# A nanobody on the helical face of a DUF5615 protein

The surface covered by this nanobody consists mainly of two helical stretches of a bacterial DUF5615 domain-containing protein. One presents acidic side chains followed by alanine and leucine, and the other presents basic side chains beside leucine and glycine.

Target sequence: MRIKLDENLPVELVEDLQALGHEVDSVVSEGLAGQPDSIVADAARRRHRVLFTLDKGLGDIRRFPPRRHSGVVLFRLSSSRGRGAVRKAVLGSLPRIDGGRVAGRLLVVTEGSIRARR

Starting nanobody: QVQLQESGGGLVQAGGSLRLSCAASGNISSSDNMGWYRQAPGKEREFVAGIIIFGVTGYADSVKGRFTISRDNAKNTVYLQMNSLKPEDTAVYYCAVLKKGSRGSVLGAEYWGQGTQVTVSS

This is the structural model for those sequences.
């Protein structure tokens, strides 16, 4: 996959995902940290990247219709106990994420499920 | 400093199997990302398989289902089990360790082995 990491995801994921063969950049590395959701979503769309995020606002299909982006994976994790737990949860979810089926879709990922929203 | 030594390459018939090994020494831990890359003549080096923290693995589409990466943390050794080999798999195979950058940087150090030749005959 070609992936953009939102600022609230652990930076360690950049090198983790690259080591698994993905093309990865981050909102932080592009100087977009702290920018509105629309700016971040546009940056991912313009680069044809799947946006990985914890931000529930990016899950609002009325504001960010799936046809207007190259895919969004929203992680809805029940624990926010730290970077290590988030890193582990994201990496553990990768086998369930259909990389070829993410474009133009919103995937909502929990510890127990993945749901596609249209 | 990290030093890498690949072994297990050779000549094999199509459909056959090989197991590559990469012994790592020096400043290395079980949390360092390790992987296999290959370079065929006239082509750029390409990703084959990686293994990272929590035992998570990843594969290039061209090898998925045929190759398996694994790690023995006690020996600091990474393996690539290569099954159902095809002539297209012919390349020099390189082991790599990608250490993470410091201070939140995405830049890190790359360490590469000398490579081992895999040749698959039809």
């Amino acid at each position: 996959m070609r992936i953009k990491l939102d600022e609230n995801l652990p930076v360690e994921l950049v090198e983790d995902l690259q080591a698994l063969g993905h093309e990865v950049d981050s909102v932080v590395s592009e100087g977009l940290a702290g920018q509105p959701d629309s700016i971040v979503a546009d940056a991912a769309r313009r680069r044809h990247r799947v946006l990985f995020t914890l931000d529930k606002g990016l899950g609002d299909i009325r504001r960010f219709p799936p046809r207007r982006h190259s895919g969004v994976v929203l992680f809805r994790l029940s624990s926010s106990r730290g970077r290590g737990a988030v890193r582990k949860a994201v990496l553990g979810s990768l086998p369930r994420i259909d990389g070829g089926r993410v474009a133009g879709r919103l995937l909502v990922v929990t510890e127990g499920s993945i749901r596609a929203r249209r | 400093q990290v030093q890498l030594q690949e072994s297990g390459g050779g000549l094999v018939q199509a459909g056959g199997s090989l197991r590559l090994s990469c012994a790592a020494s020096g400043n290395i831990s079980s949390s360092d990302n390790m992987g296999w890359y290959r370079q065929a003549p006239g082509k750029e080096r390409e990703f084959v398989a990686g293994i990272i923290i929590f035992g998570v693995t990843g594969y290039a589409d061209s090898v998925k289902g045929r190759f398996t990466i694994s790690r023995d943390n006690a020996k600091n050794t990474v393996y690539l089990q290569m099954n159902s080999l095809k002539p297209e798999d012919t390349a020099v195979y390189y082991c790599a360790v990608l250490k993470k950058g410091s201070r939140g940087s995405v830049l890190g150090a790359e360490y590469w082995g000398q490579g081992t030749q895999v040749t698959v005959s039809s």

All structures and binding effects described here are computed, and none is measured. Numbering runs sequentially along each chain and follows no antibody scheme.

In the starting model, the binder's CDR2 spans both stretches. Its I52 lies against target D16, L20 and L91, I53 against target R87, F54 against target R87, K88 and L91, and V56 against target L20. Framework F47 covers target A19, L20 and G21. N33 in CDR1 hydrogen-bonds to the backbone of target E15, while K100 in CDR3 bonds to the backbone of target E12 and forms a salt bridge with target D16.

Every edit is made in the binder. Each variant is built from, and compared with, the incumbent, the best design so far.

## 1. Position 56

With V to F at position 56, the modelled interface improves. Valine rests on target L20, whereas phenylalanine reaches target K88, L91 and G92, where the lack of a glycine side chain probably leaves room for a ring. Binder F54 loses target L91 and binder K100 loses its bond to target E12, yet the variant becomes the incumbent.

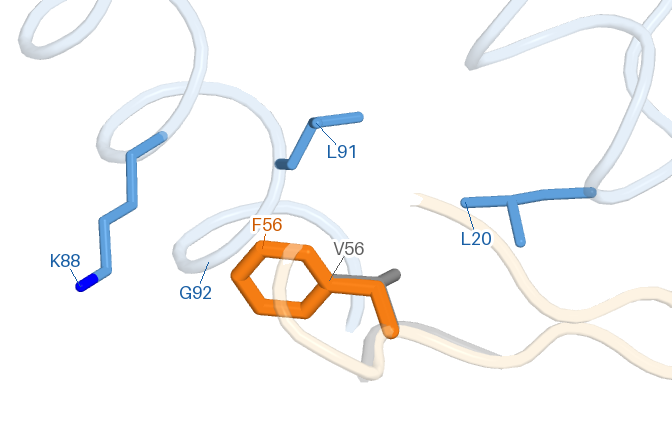
V to F at position 56, with the old side chain gray, the new one orange and target L20, K88, L91 and G92 blue. Only one of the repeated predictions is pictured each time, with dashes for its possible hydrogen bonds; the text follows the consensus of the predictions, so the two can differ.

## 2. Position 50

G to Q at position 50 ranks far worse. The glycine only grazes target A19 and L20, and the variant has no reliable placement on the target. There may simply be no room for glutamine, and glycine stays.

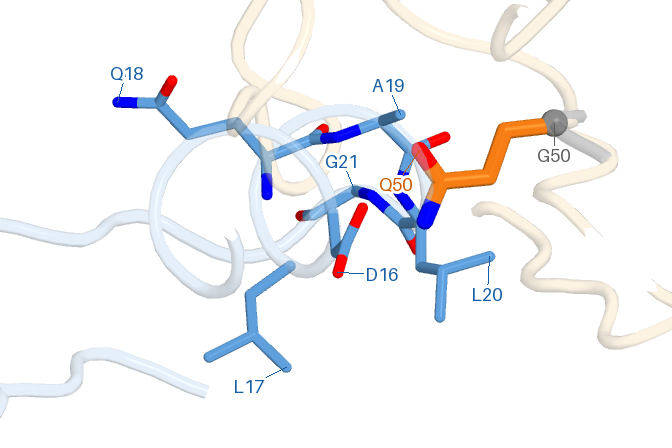
G to Q at position 50, overlaid on the incumbent's pose near target A19 and L20.

## 3. Positions 52 and 56

I to L at position 52 with F to D at position 56 is predicted to weaken binding greatly. No dependable complex emerges, and both edits are dropped. The original residues share target L91, so placing a carboxylate on this nonpolar patch is a plausible cause, although the edits are not separated.

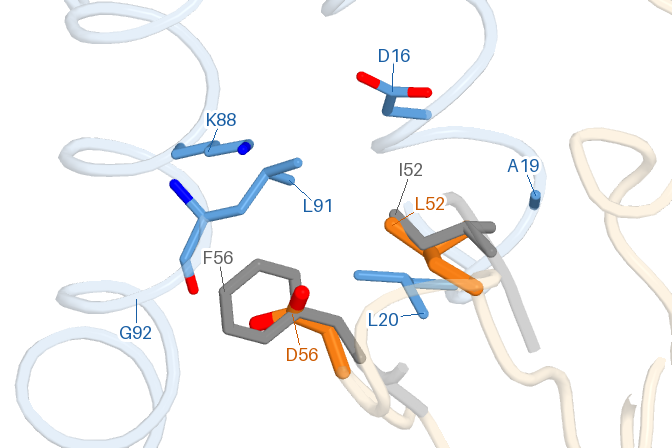
I to L at position 52 and F to D at position 56, with target D16, L20, K88 and L91.

## 4. Positions 52 and 101

Pairing I to L at position 52 with G to P at position 101 ranks worse, and the incumbent stands. Leucine keeps isoleucine's contacts with target D16, L20 and L91, which hints that aspartate is the greater problem in variant 3. Proline, which has no amide hydrogen, rests against target E15 without glycine's backbone hydrogen bond. Either that loss or leucine's different branching could be responsible.

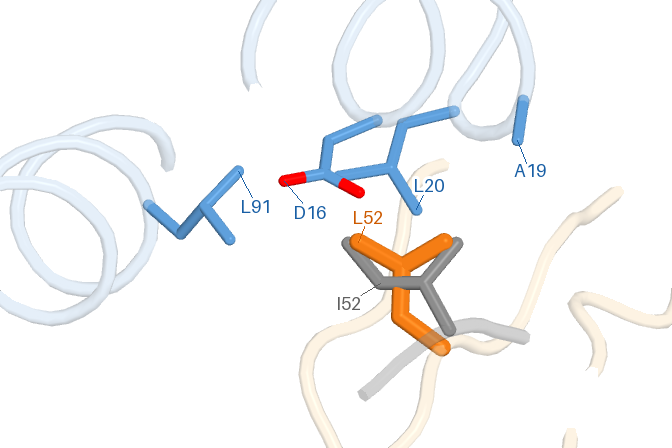
I to L at position 52, with target D16, A19, L20 and L91.

## 5. Position 56

After F to L at position 56, the modelled interface deteriorates. Leucine holds target L91 but gives up target K88 and G92. Hydrophobicity alone appears insufficient without the breadth of the ring, so phenylalanine is retained.

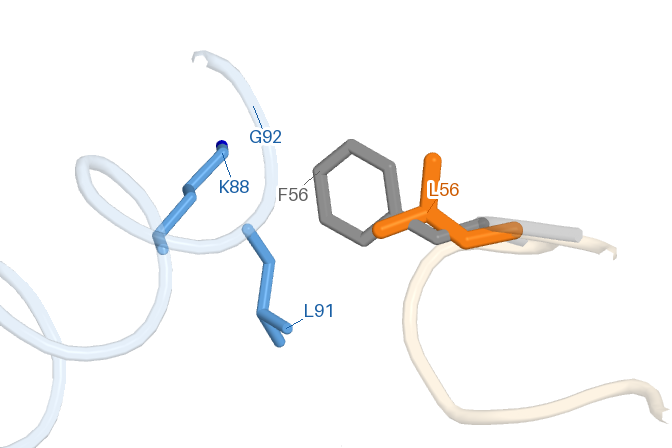
F to L at position 56, with target K88, L91 and G92.

## 6. Positions 54 and 56

The variant with F to L at position 54 and F to P at position 56 ranks far worse and is discarded. It removes both rings that lie along target K88, and its position on the target becomes uncertain. Proline may also distort the CDR2 turn, but neither edit can be blamed alone.

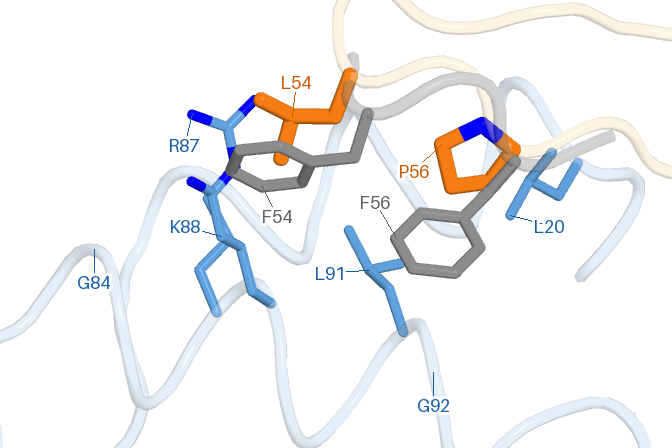
F to L at position 54 and F to P at position 56, with target R87, K88, L91 and G92.

## 7. Positions 56 and 101

F to L at position 56 with G to H at position 101 is predicted to weaken binding. Leucine again keeps only target L91, and histidine brushes target E15 without glycine's backbone hydrogen bond. Binder F54 regains target L91, apparently too little to compensate. Neither edit is kept.

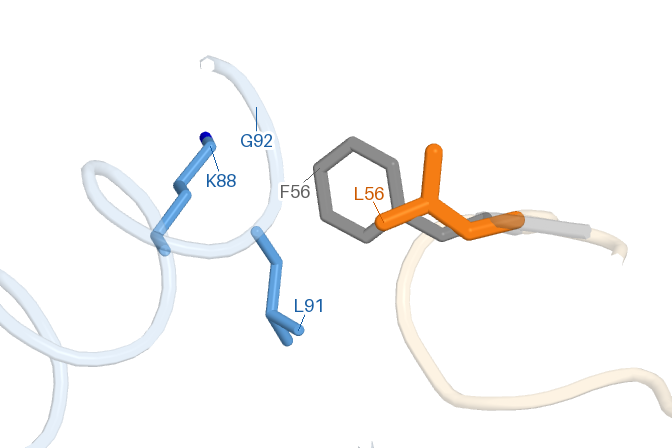
F to L at position 56, beside target K88, L91 and G92.

## 8. Positions 53 and 107

With I to R at position 53 and L to R at position 107, the modelled interface deteriorates. Binder R53 still lies against target R87, but now brings a probably repulsive positive charge. Position 107 only skims target E15, before and after. Elsewhere, binder K64 gains a salt bridge to target D98 and binder N33 loses its bond to target E15. The incumbent remains.

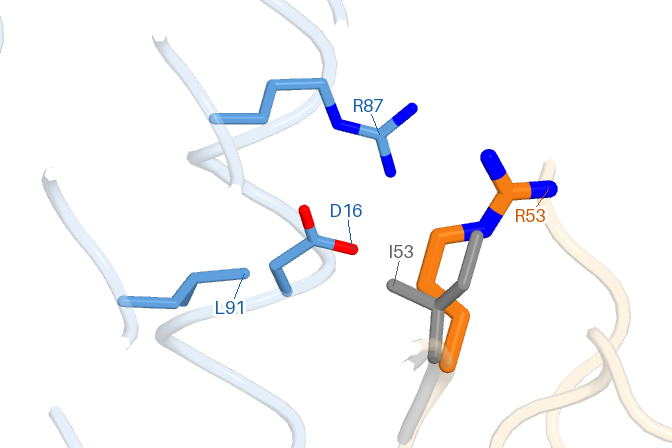
I to R at position 53, with target D16, R87 and L91.

## 9. Positions 50 and 54

G to F at position 50 with F to T at position 54 ranks far worse and is set aside. The model finds no convincing bound arrangement. Crowding near target A19 and L20 would agree with variant 2, though removing the ring beside target K88 may contribute.

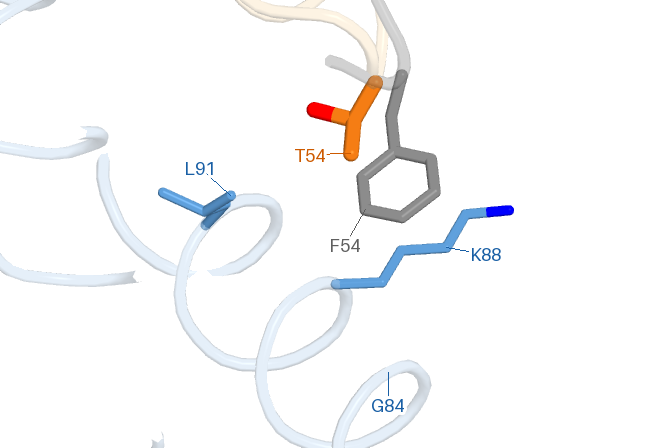
F to T at position 54, overlaid on the incumbent's pose near target G84, K88 and L91.

## 10. Position 57

T to W at position 57 is predicted to weaken binding sharply. Threonine makes only glancing contact with target L20, and the variant cannot be placed reliably, so contacts offer no explanation. The bulky indole might disturb CDR2. Threonine stays.

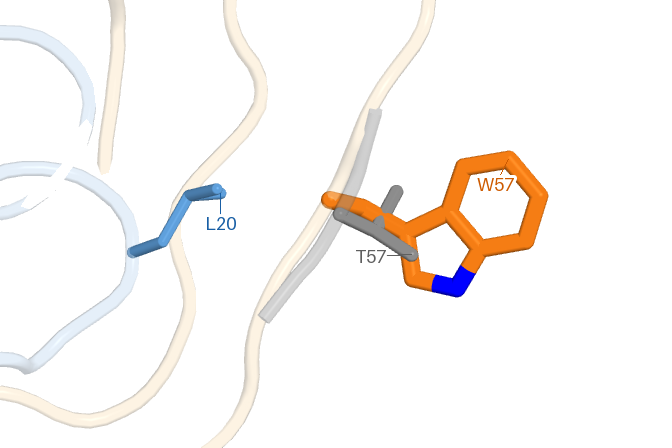
T to W at position 57, with target L20.

## 11. Positions 33 and 100

N to D at position 33 with K to R at position 100 ranks better, and both edits are carried forward. In the outgoing incumbent, the lysine's only steady feature is its proximity to the like-charged target R87. Arginine shares that neighbour, but also forms a salt bridge with target D16, bonds to the backbone of target E12 and lies along target E15 and D16.

Binder D33 keeps target A19 but loses the bond to target E15, and binder F47 leaves target A19. Arginine's broad, hydrogen-donating guanidinium group may explain the gain, though this pair does not isolate it.

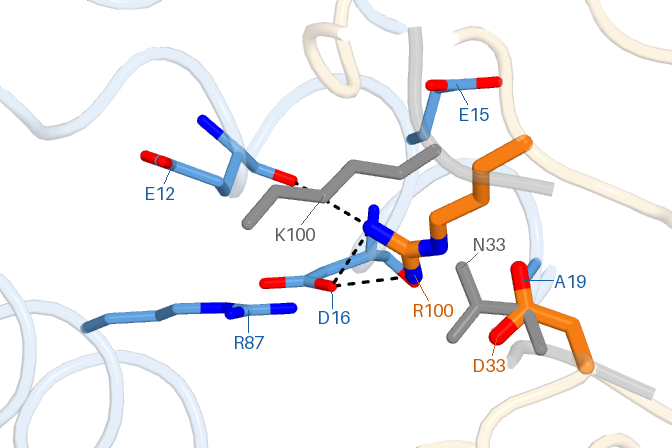
K to R at position 100 and N to D at position 33, with target E12, E15, D16, A19 and R87.

## 12. Position 100

On changing R to Q at position 100, the modelled interface deteriorates. Glutamine touches target E12 and hydrogen-bonds to target D16, but the salt bridge and backbone bond disappear. Binder I53 gains contact with target R87, while binder D33 now sits close to the like-charged target D16. A positive charge seems useful among these acids, and arginine is retained.

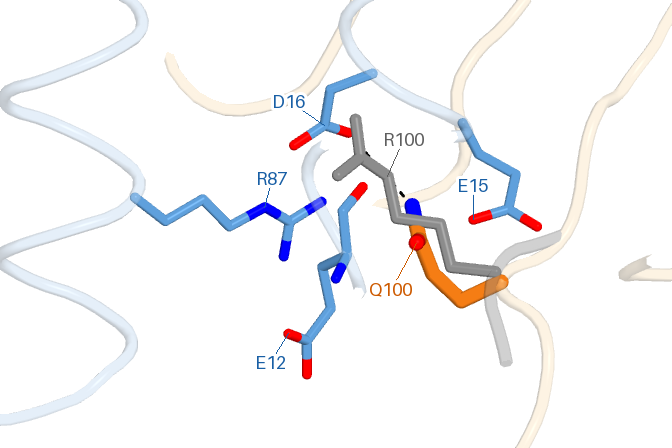
R to Q at position 100, with the old binder overlaid on the new pose near target E12, E15, D16 and R87.

## 13. Positions 56 and 100

F to V at position 56 with R to K at position 100 ranks worse, leaving the incumbent in place. Valine touches target L20 and L91 but misses K88 and G92. Lysine keeps the salt bridge to target D16 without arginine's packing or backbone bond, and binder D33 again approaches target D16. Contacts gained by binder I53 and F54 apparently fail to offset the combined losses.

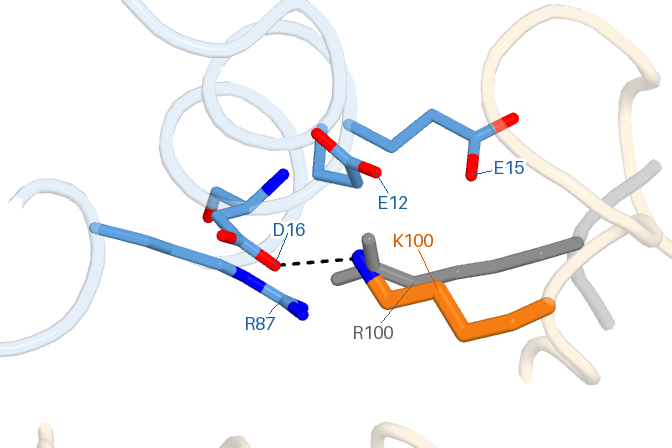
R to K at position 100, with target E12, E15, D16 and R87.

## 14. Positions 33 and 101

Together, D to H at position 33 and G to R at position 101 are predicted to weaken binding. Histidine extends from target A19 to E15 and D16, while position 101 stays at the fringe of target E15. Binder R100 loses its packing against those same acids and its bond to target E12, suggesting that histidine competes for its space. Both edits are dropped.

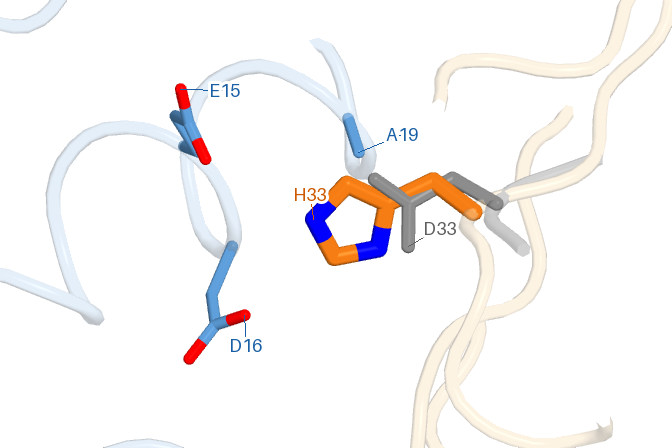
D to H at position 33, with target E15, D16 and A19.

## 15. Positions 54 and 108

F to W at position 54 with G to E at position 108 is predicted to strengthen binding, and the variant becomes the incumbent. Where phenylalanine meets only target K88, tryptophan spans target R87, K88 and L91. An indole is well suited to lie against leucine and the long stems of basic side chains.

Position 108 has no lasting target contact in either form, but neighbouring binder L107 gains a backbone hydrogen bond to target E15. An indirect contribution from glutamate therefore remains possible.

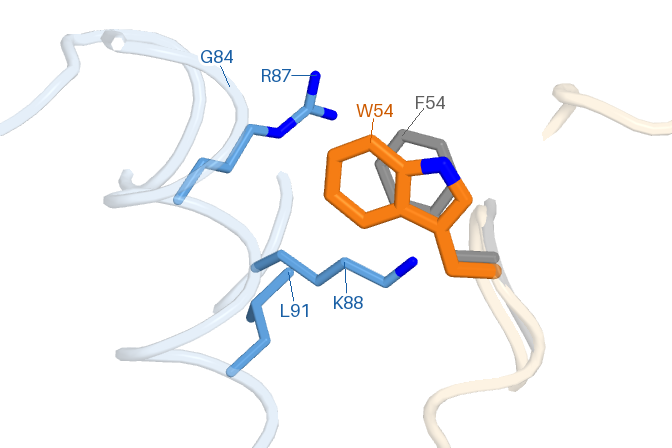
F to W at position 54, with target G84, R87, K88 and L91.

## 16. Position 101

G to A at position 101 ranks about the same, so glycine stays. Neither residue contacts the target consistently. Binder L107 loses its backbone bond to target E15, which suggests that this bond is not decisive.

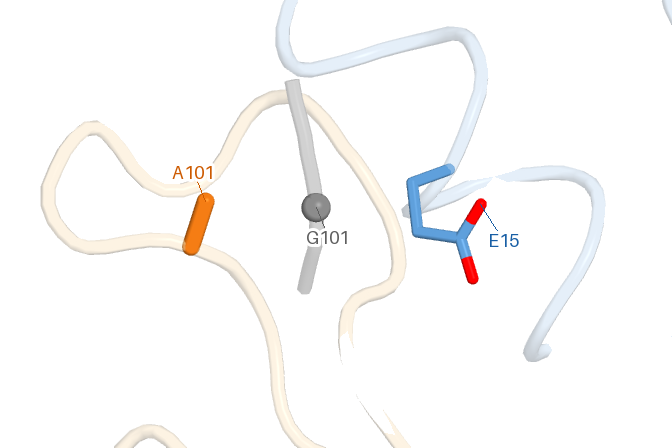
G to A at position 101, with target E15.

## 17. Position 56

With F to H at position 56, the modelled interface deteriorates. Histidine retains target L91 but loses K88 and G92, and binder L107 loses its bond to target E15. The smaller, more polar ring seems unable to cover the patch, and phenylalanine is kept.

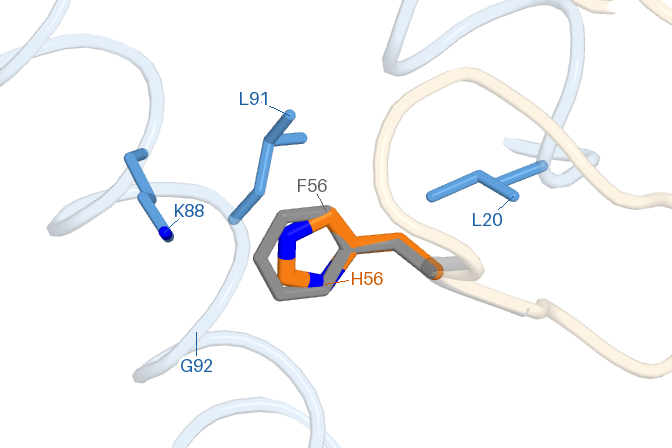
F to H at position 56, with target L20, K88, L91 and G92.

## 18. Position 58

G to S at position 58 ranks far worse and is not adopted. Glycine lightly touches target L20, and serine yields no trustworthy complex. Tight space or a backbone shape that requires glycine could explain this, but the contacts cannot decide.

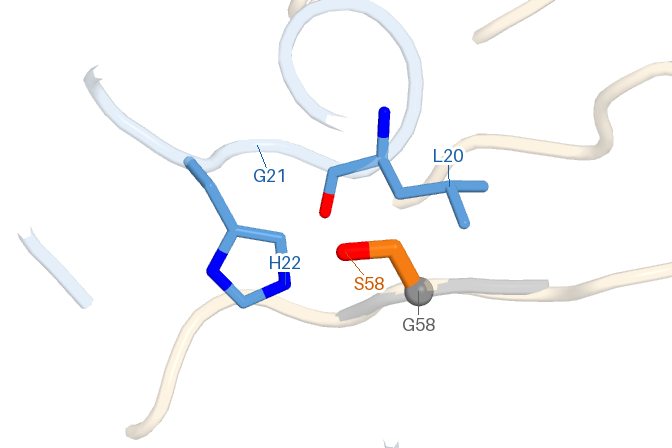
G to S at position 58, overlaid on the incumbent's pose near target L20, G21 and H22.

## 19. Positions 100 and 101

R to Y at position 100 with G to N at position 101 is predicted to weaken binding greatly. The variant has no well-defined placement, and the incumbent stands. Tyrosine cannot reproduce arginine's salt bridge to target D16, a likely cost, though asparagine might also alter the loop at a position with no steady target contact.

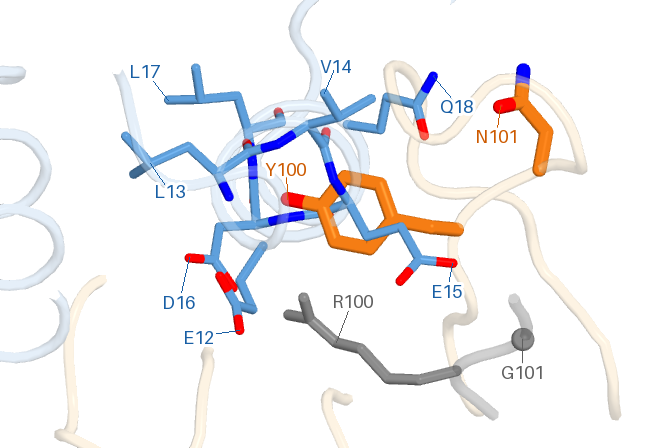
R to Y at position 100 and G to N at position 101, overlaid on the incumbent's pose near target E12, E15 and D16.

## The resulting design

Variant 15 is the best overall, with this sequence: QVQLQESGGGLVQAGGSLRLSCAASGNISSSDDMGWYRQAPGKEREFVAGIIIWGFTGYADSVKGRFTISRDNAKNTVYLQMNSLKPEDTAVYYCAVLKRGSRGSVLEAEYWGQGTQVTVSS

It carries N to D at position 33, F to W at position 54, V to F at position 56, K to R at position 100 and G to E at position 108. It ranks far better than the start, and its interface is predicted with confidence. Binder K64 forms a salt bridge with target D98, although like charges remain close: binder D61 to target D98, binder R100 to target R87, and binder R103 to target R83.

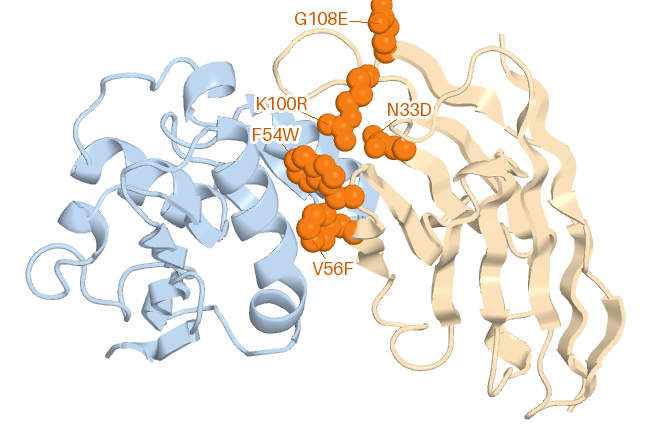
The final complex, with the target pale blue, the binder pale orange and side chains that differ from the start as orange spheres.

## What this target wants from a binder

The predictions favor broad aromatic side chains over target R87, K88, L91 and G92. At binder position 56, phenylalanine outranks valine, leucine and histidine. Tryptophan is favored at position 54, although it is tested only alongside binder E108. Binder I52 and F47 continue the nonpolar cover across target L20.

Against target E12, E15 and D16, the predictions favor arginine at binder position 100, which combines charge, hydrogen bonding and packing. A compact residue at position 33 may help by leaving it room.

They disfavor replacing binder G50 or G58 with the residues tried, or placing tryptophan at position 57, so faint contact does not mean that a position is free to change. On the less certain evidence of paired edits, they also disfavor aspartate or proline at position 56, a positive charge at position 53 beside target R87, and residues larger than alanine at position 101.